# A minibinder against UPF0311 protein MSMEG_5035

The target was UPF0311 protein MSMEG_5035, from Actinomycetota.

Target sequence: MITTTLVGIDAVPAFEHLLDIRIAFTDVHIFNTPTGMRLTYVIDHGRCVGPRIAADVLPGGGDWVVFGSDRVARLDVRATLRTDDGALIHLTNTGRVQMDKQASDRLMAGELIGHEQMHARSSPLFETDDERYRWLNATHTVALHQLSLSEVQYRVFAVR

Starting binder sequence: MKTKEEVLKLIDELEERFEELVERDEDDGLATFELPIIAVMLFALSKLNGDESAKEKVMRLYRSVNREIEKRERR

Co-folded model of the target and the binder:
């Protein structure tokens, strides 16, 4: 096997648990477009909790999903969070989700689909000018997903 | 935002279309194209936070649609 090494980068990134997000949807608009099937989810409510932050997901956000002919769902979440101590934080999350027929059937039978039962990854980003949370602005992340019929769940890890 | 009644109406419309496709029972490619679309729409509706009876109706129809897809793939 031939490998190519980038100069000066020999390490694998480290990860630290940042927070968990739970989102429930109240509506979806489904239609075809030239770029794929659009699934525009409307956020009903949500909660974001970690060691350094606790927040509600405010109304007005959504997930502008495009489902392609390759059967990959392309996530595009936009939302505003309000922390329990009053800060506002903008959330953007892009991701990719693949579920095979077995995972889809299990979900539709009411099972919780864990992160090992589907390929679902995303990269949440956060923006705020509140001094208590401005450290989020430079934080890059990866999330692992869990899914049930009642909510979508994300465990978010900061890249160290 | 869709009300419970609007969601139930959409489910009824999808069920009616499903039944129309089943009754055609023709191998002309129309059902092959539309049945997976109906399945995706039902899957998307199943993820809404809402009435349990509507969710059960979606799940039941989803299984029927998938059963028909599998039946036609064996032809």
């Amino acid at each position: 096997m031939i490998t190519t090494t980038l100069v000066g980068i020999d390490a694998v990134p480290a990860f630290e648990h940042l927070l968990d997000i739970r989102i429930a949807f109240t509506d979806v608009h489904i239609f075809n477009t030239p770029t794929g099937m659009r699934l525009t989810y409307v956020i009903d409510h949500g909660r974001c909790v970690g060691p350094r932050i606790a927040a509600d997901v405010l109304p007005g956000g959504g997930d502008w999903v495009v489902f392609g002919s390759d059967r990959v769902a392309r996530l595009d979440v936009r939302a505003t969070l309000r922390t329990d101590d009053g800060a506002l934080i903008h959330l953007t999350n892009t991701g990719r989700v693949q579920m095979d027929k077995q995972a889809s059937d299990r979900l539709m039978a009411g099972e919780l689909i864990g992160h090992e039962q589907m390929h679902a990854r995303s990269s949440p980003l956060f923006e705020t000018d509140d001094e208590r949370y401005r450290w989020l602005n430079a934080t890059h992340t990866v999330a692992l997903h869990q899914l049930s019929l009642s909510e979508v769940q994300y465990r978010v890890f900061a890249v160290r | 935002m869709k009300t419970k009644e609007e969601v139930l109406k959409l489910i009824d419309e999808l069920e009616e279309r499903f039944e129309e496709l089943v009754e055609r029972d023709e191998d002309d490619g129309l059902a092959t194209f539309e049945l997976p679309i109906i399945a995706v729409m039902l899957f998307a509706l199943s993820k809404l936070n809402g009435d349990e009876s509507a969710k059960e109706k979606v799940m039941r129809l989803y299984r029927s649609v998938n059963r028909e897809i599998e039946k036609r793939e064996r032809r």

All structures and outcomes described here were predicted by computation, and none was measured in an experiment.

## The binder loop and the target strand

Round 1 changed L to I at position 48, in the loop after binder helix 2, and the variant ranked higher. Leucine had packed against target F25, D27, V28 and Y41. Isoleucine kept these partners and added T26, although binder N49 lost contact with target A24 and D44. Branching nearer the backbone may have fitted this strand more closely. The variant became the current lead.

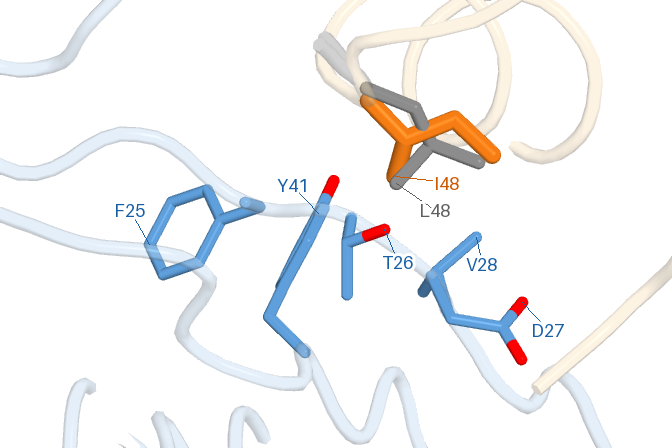
L to I at position 48, with the old side chain in gray, the new one in orange, and target F25, T26, D27, V28 and Y41 in blue. Each close-up shows one of several predicted models, with close polar atoms joined by dashes; the description keeps to bonds found in a majority of the models.

Round 2 combined I to V at position 48 with E to R at position 73, in helix 3, for a large predicted loss. The variant could not be placed reliably on the target and was dropped. Binder E73 had formed a salt bridge with target K101, so arginine may have turned attraction into repulsion, but this round did not separate the mutations.

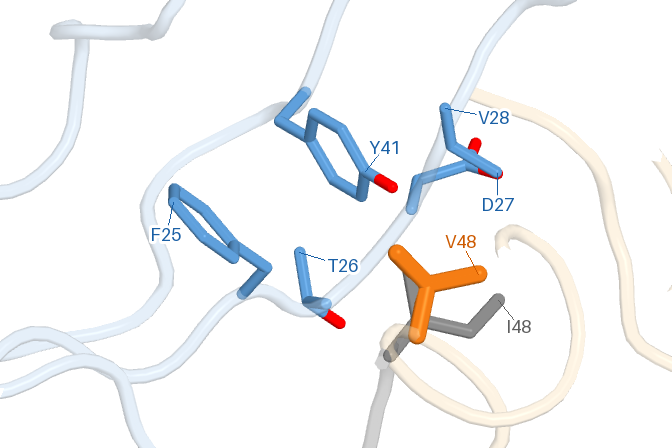
I to V at position 48, overlaid on the earlier pose beside target F25 to V28 and Y41.

Round 3 paired I to V at position 48 with F to Y at position 33, in helix 2, and came out ahead in the prediction. Neither aromatic residue touched the target steadily. Valine kept target T26, D27 and V28 but gave up F25 and Y41, while binder N49 gained a hydrogen bond to the backbone of target S150. These contacts did not clearly explain the gain. Both mutations were carried forward, and R73 became the likelier cause of the previous loss.

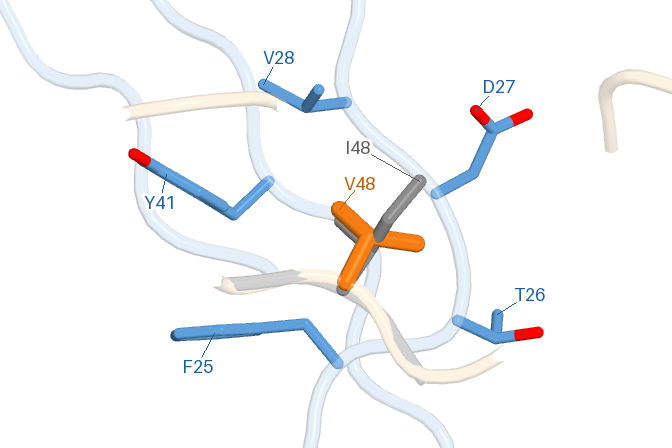
I to V at position 48, with target F25 to V28 and Y41.

## The middle of binder helix 2

In round 4, M to A at position 41 ranked far lower than the current lead. Methionine had reached target I30 and M37, whereas alanine reached only I30. New packing by binder P36, V40 and A44 accompanied losses at binder M1 and F43. The long side chain, which was retained, probably helped cover this hydrophobic patch.

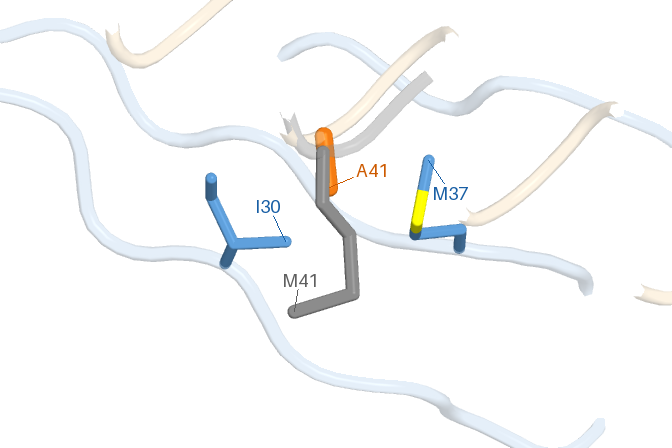
M to A at position 41, with target I30 and M37.

Round 5, F to S at position 43, left the ranking about level. The ring had rested on target M99, S104 and L107, while serine only grazed L107 and M108. Contacts also shifted elsewhere, and new hydrogen bonds from binder Y62 and N66 to target D105 and K101, respectively, may have offset the lost packing. The current lead was kept.

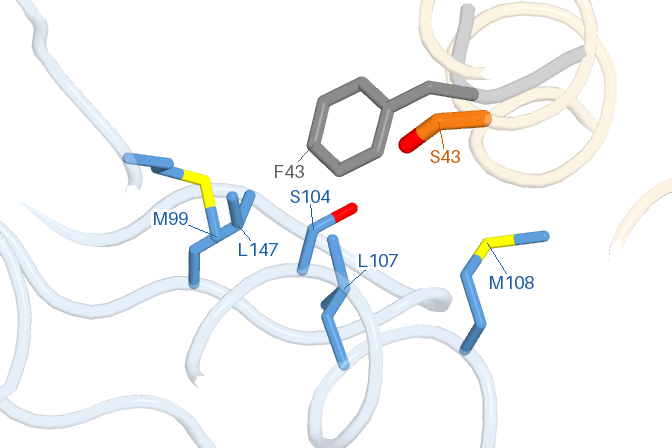
F to S at position 43, with target M99, S104, L107 and M108.

Changing L to V at position 45 in round 6 brought a large predicted loss. Leucine had lain against target I30, but valine found no stable partner and the binder adopted a different pose. Valine is shorter and less suited to a helix, and either property may have mattered. Leucine stayed.

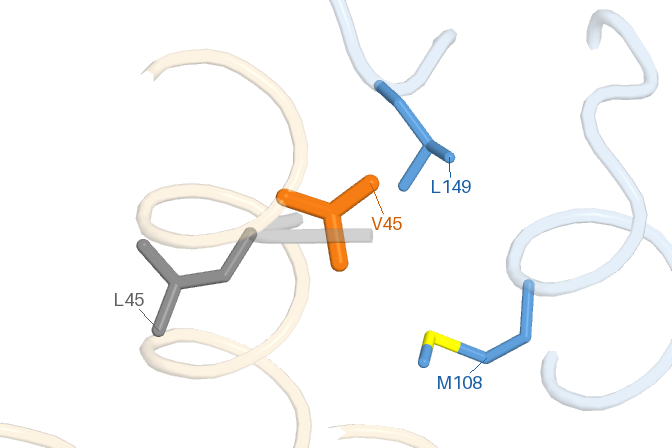
L to V at position 45, with the old binder overlaid on the new pose near target M108 and L149.

Round 7 introduced A to H at position 44 and came out far behind in the prediction. Alanine had sat against target I30 and L39, and with histidine no dependable pose emerged. The space probably admitted a methyl group but not a ring, and the mutation was discarded.

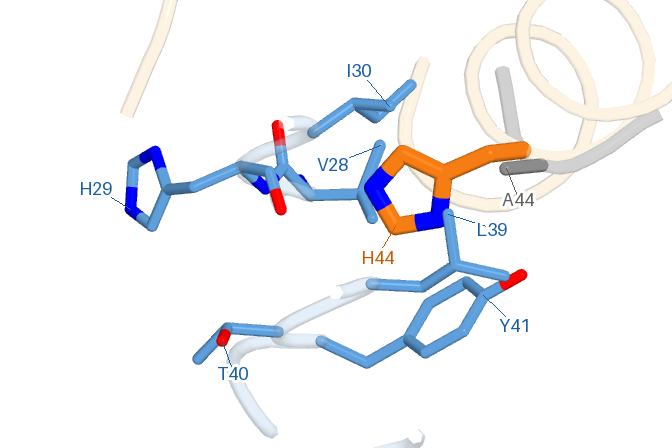
A to H at position 44, overlaid on the earlier pose among target V28, I30, L39 and Y41.

With F to W at position 43, round 8 ranked lower. Of phenylalanine's target partners, M99, S104 and L107, tryptophan kept only L107, suggesting that the larger ring fitted poorly. The backbone of binder A44 gained a hydrogen bond to target Y41, but the current lead stood.

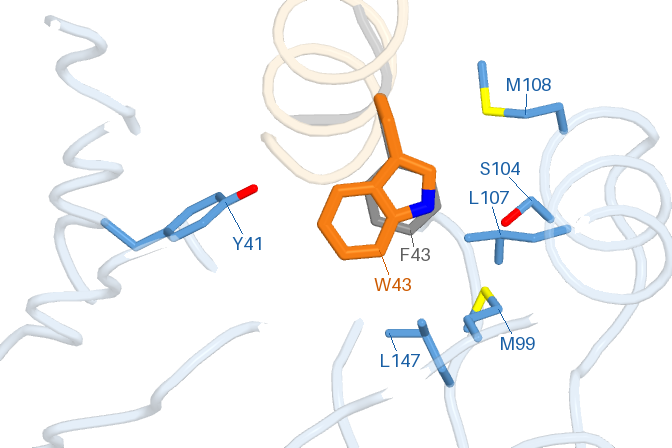
F to W at position 43, with target Y41, M99, S104 and L107.

Round 9 made two mutations, A to Q at position 44 and L to M at position 45, and ranked far lower. Both original residues had touched target I30, with alanine also meeting L39. The variant's placement was uncertain, and it was set aside. Crowding by glutamine would agree with the histidine result, though methionine may have contributed.

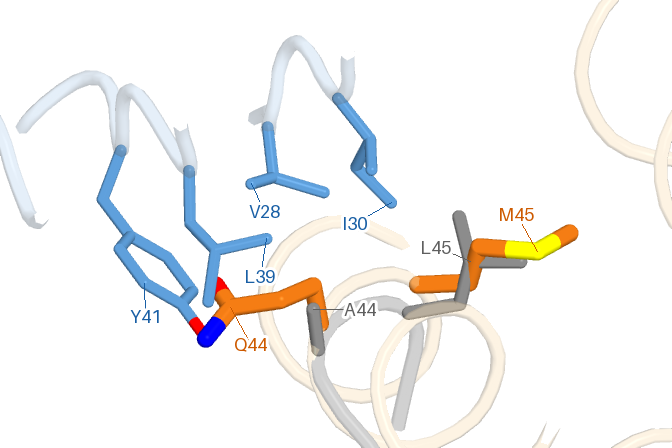
A to Q at position 44 and L to M at position 45, overlaid on the earlier pose with target V28, I30, L39 and Y41.

In round 10, A to Y at position 44 gave a large predicted loss and was not kept. No reliable complex was modelled, presumably because tyrosine could not fit where alanine had met target I30 and L39.

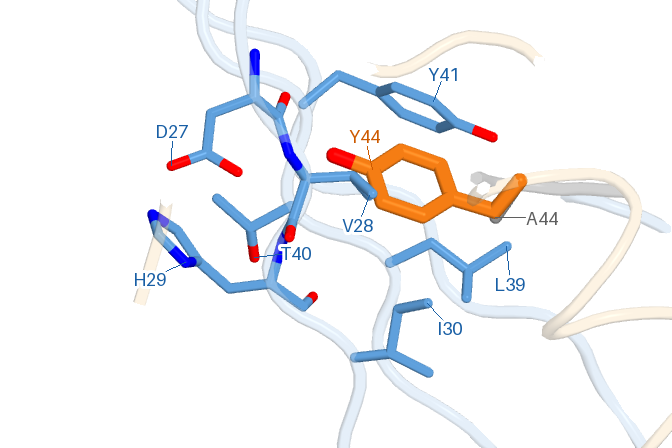
A to Y at position 44, overlaid on the earlier pose with target D27 to I30 and L39 to Y41.

Round 11, A to L at position 44, also fell far behind the current lead and yielded no trustworthy pose. Leucine is chemically compatible with alanine's hydrophobic partners, target I30 and L39. Size, more than polarity, was therefore the likely problem shared by all the replacements at this position.

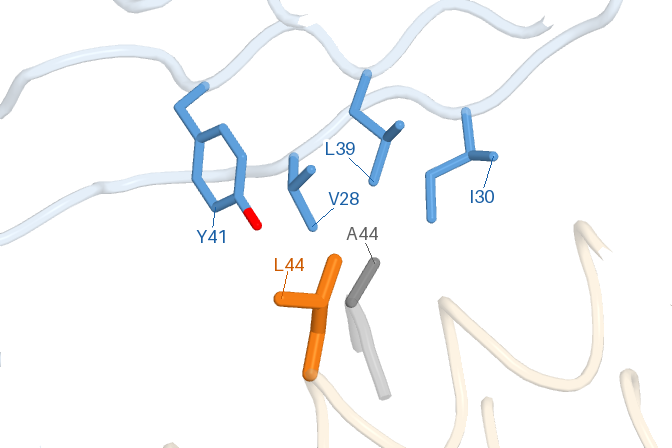
A to L at position 44, with target V28, I30, L39 and Y41.

## Across binder helices 2 and 3

Round 12 joined L to A at position 42, in helix 2, with E to L at position 70, in helix 3, and the predicted loss was large. Binder L42 had only brushed target M108, while binder E70 had formed a salt bridge with target K101 despite lying near the like-charged D105. The variant had no convincing placement and was dropped. Losing the charge pair or weakening the binder's own packing could each have been responsible.

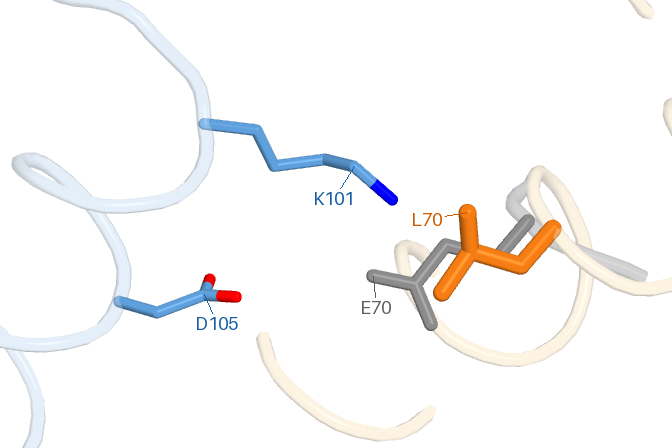
E to L at position 70, overlaid on the earlier pose with target K101 and D105.

Round 13 changed F to I at position 43 and produced a predicted gain. The side chain left target M99, S104 and L107 for M108. Binder P36, S46 and V48 picked up target R71, L149 and F25, respectively, while binder M1 and A44 lost some packing. A more compact hydrophobic residue may have let the helix settle better along its length. This variant became the current lead.

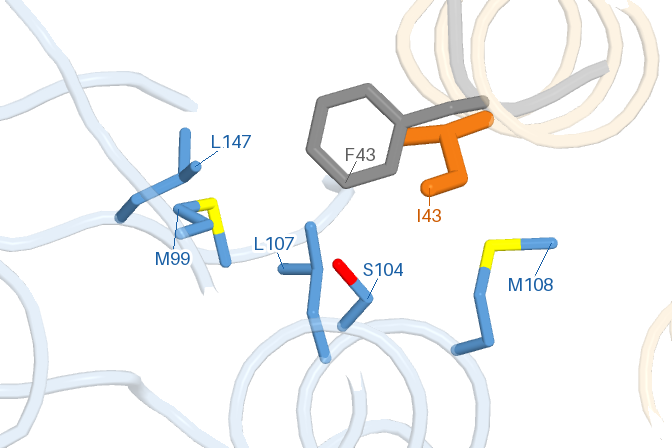
F to I at position 43, with target M99, S104, L107 and M108.

In round 14, P to S at position 36 and K to M at position 47, both in helix 2, together ranked higher. Serine hydrogen-bonded to target R71, against which proline had only packed. Lysine had lain on target Y41, whereas methionine met L147, and binder I37 gained target F67. Removing a helical proline and placing an uncharged chain on a hydrophobic surface were both plausible benefits, but neither was tested alone. Both mutations were carried forward.

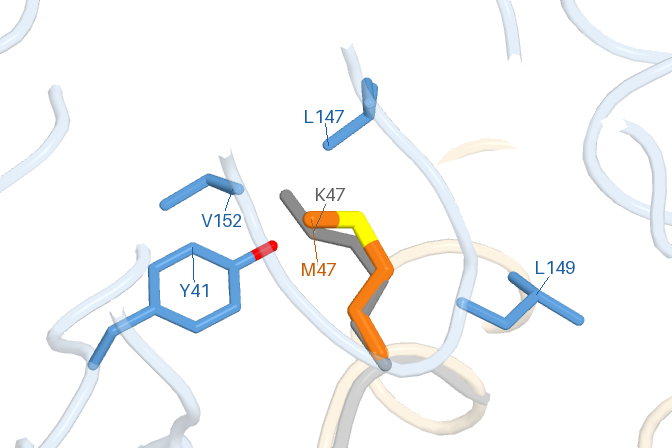
K to M at position 47, with target Y41, L147, L149 and V152.

Round 15, N to S at position 66 in helix 3, came out ahead in the prediction and became the current lead. Serine preserved asparagine's hydrogen bonds to target K101 and D105. Binder M59 replaced binder S46 against target L149, and binder I69 took over from binder E70 in packing on target K101. E70 also no longer lay close to target D105. The shorter side chain may have allowed a small adjustment that eased this repulsion.

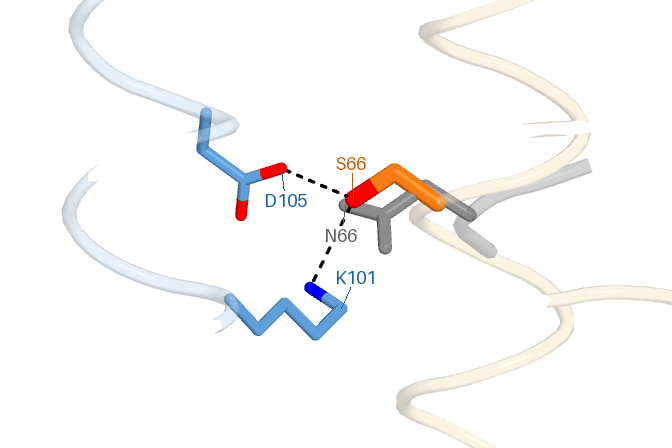
N to S at position 66, with target K101 and D105.

Round 16 tested I to L at position 37 together with I to L at position 69, with essentially no change in rank. Binder L37 kept target F67 but lost M37, and binder L69 only skimmed target K101. New packing elsewhere, including binder Y33 on target S69 and binder M47 on target L149, may have compensated. Neither mutation was adopted.

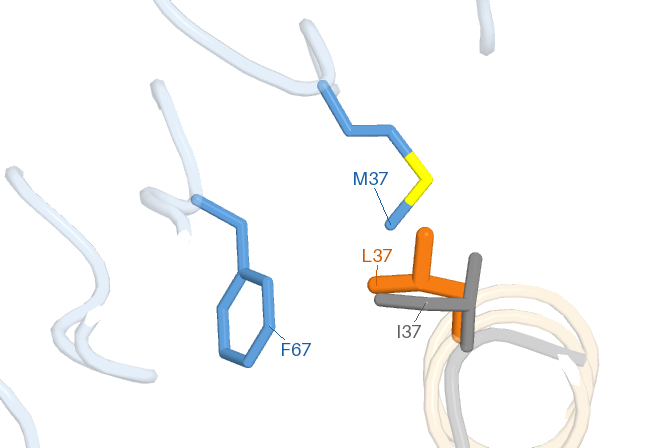
I to L at position 37, with target M37 and F67.

Round 17 combined S to A at position 36 with I to Y at position 43 and ranked lower. Alanine traded the hydrogen bond to target R71 for packing on F67. Tyrosine kept target M108, added L107 and L149, and hydrogen-bonded to the backbone of S148. Binder Y33 gained contacts too, but binder K2 lost its backbone hydrogen bond to target D27, and binder L45 and S46 left target I30 and M108. The local gains may have come at the expense of the overall fit, though neither mutation could be singled out. The current lead stood.

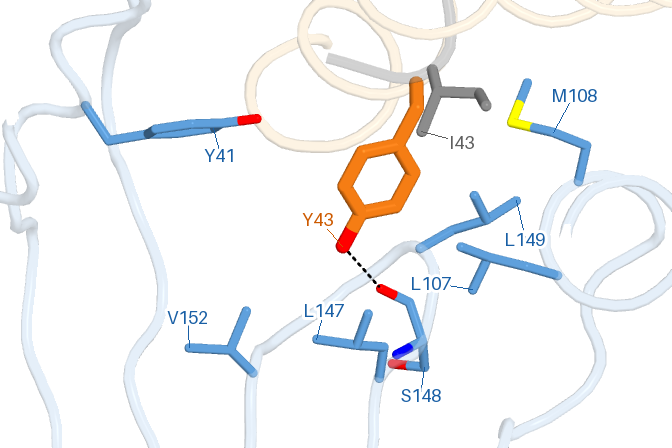
I to Y at position 43, with target L107, M108, S148 and L149.

In round 18, I to F at position 37 and L to K at position 45 gave a large predicted loss. Isoleucine had packed against target M37 and F67, and leucine against target I30. The variant could not be positioned with confidence and was discarded. A charge on this hydrophobic face, a bulky ring, or both may have disrupted it.

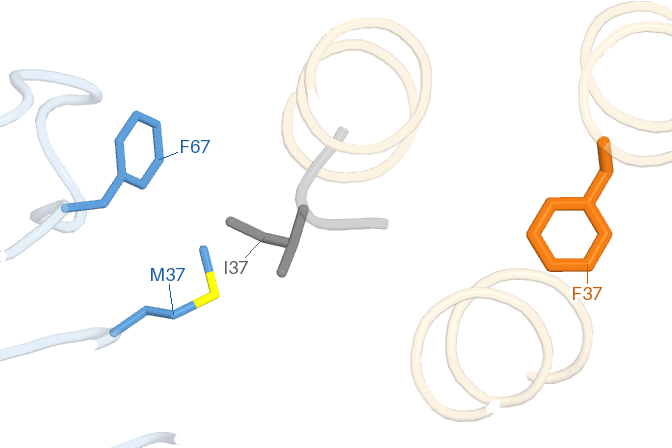
I to F at position 37, overlaid on the earlier pose with target M37 and F67.

## The interface as a whole

The best design came from round 15 and ranked far higher than the start, from which it differed by Y33, S36, I43, M47, V48 and S66.

Final binder sequence: MKTKEEVLKLIDELEERFEELVERDEDDGLATYELSIIAVMLIALSMVNGDESAKEKVMRLYRSVSREIEKRERR

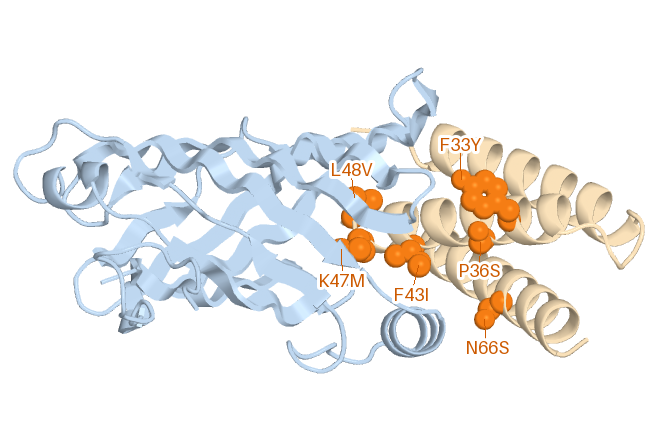
The final complex, with the target in pale blue, the binder in pale orange, and side chains that differ from the start as orange spheres.

The predictions favored a hydrophobic face on binder helix 2, with I37, V40, M41 and L45 covering the patch formed by target I30, M37 and F67. Positions 41 and 45 fared best with methionine and leucine, longer than the alanine and valine tried there. Position 44, finally against target V28 and Y41, fared far better with alanine than with any larger residue tried. At position 43, isoleucine against target M108 was preferred, while serine matched phenylalanine and tryptophan fell behind. Binder M47 on target L147 and binder V48 on the strand from target F25 to V28 extended the hydrophobic surface, although each arrived with a second mutation.

Around this face, the favored design made polar contacts. Binder M1, K2 and N49 hydrogen-bonded to that same target strand, and binder S36 to target R71. On helix 3, Y62 and the small S66 hydrogen-bonded to target D105, S66 and the acidic E70 engaged target K101, and M59 and Y62 covered target M108. The predictions argued against adding bulk at binder position 44, shortening positions 41 or 45, and placing a larger ring at position 43. Less firmly, because the evidence came from paired mutations, they also argued against putting a charge at position 45 or removing the acidic residues at positions 70 and 73.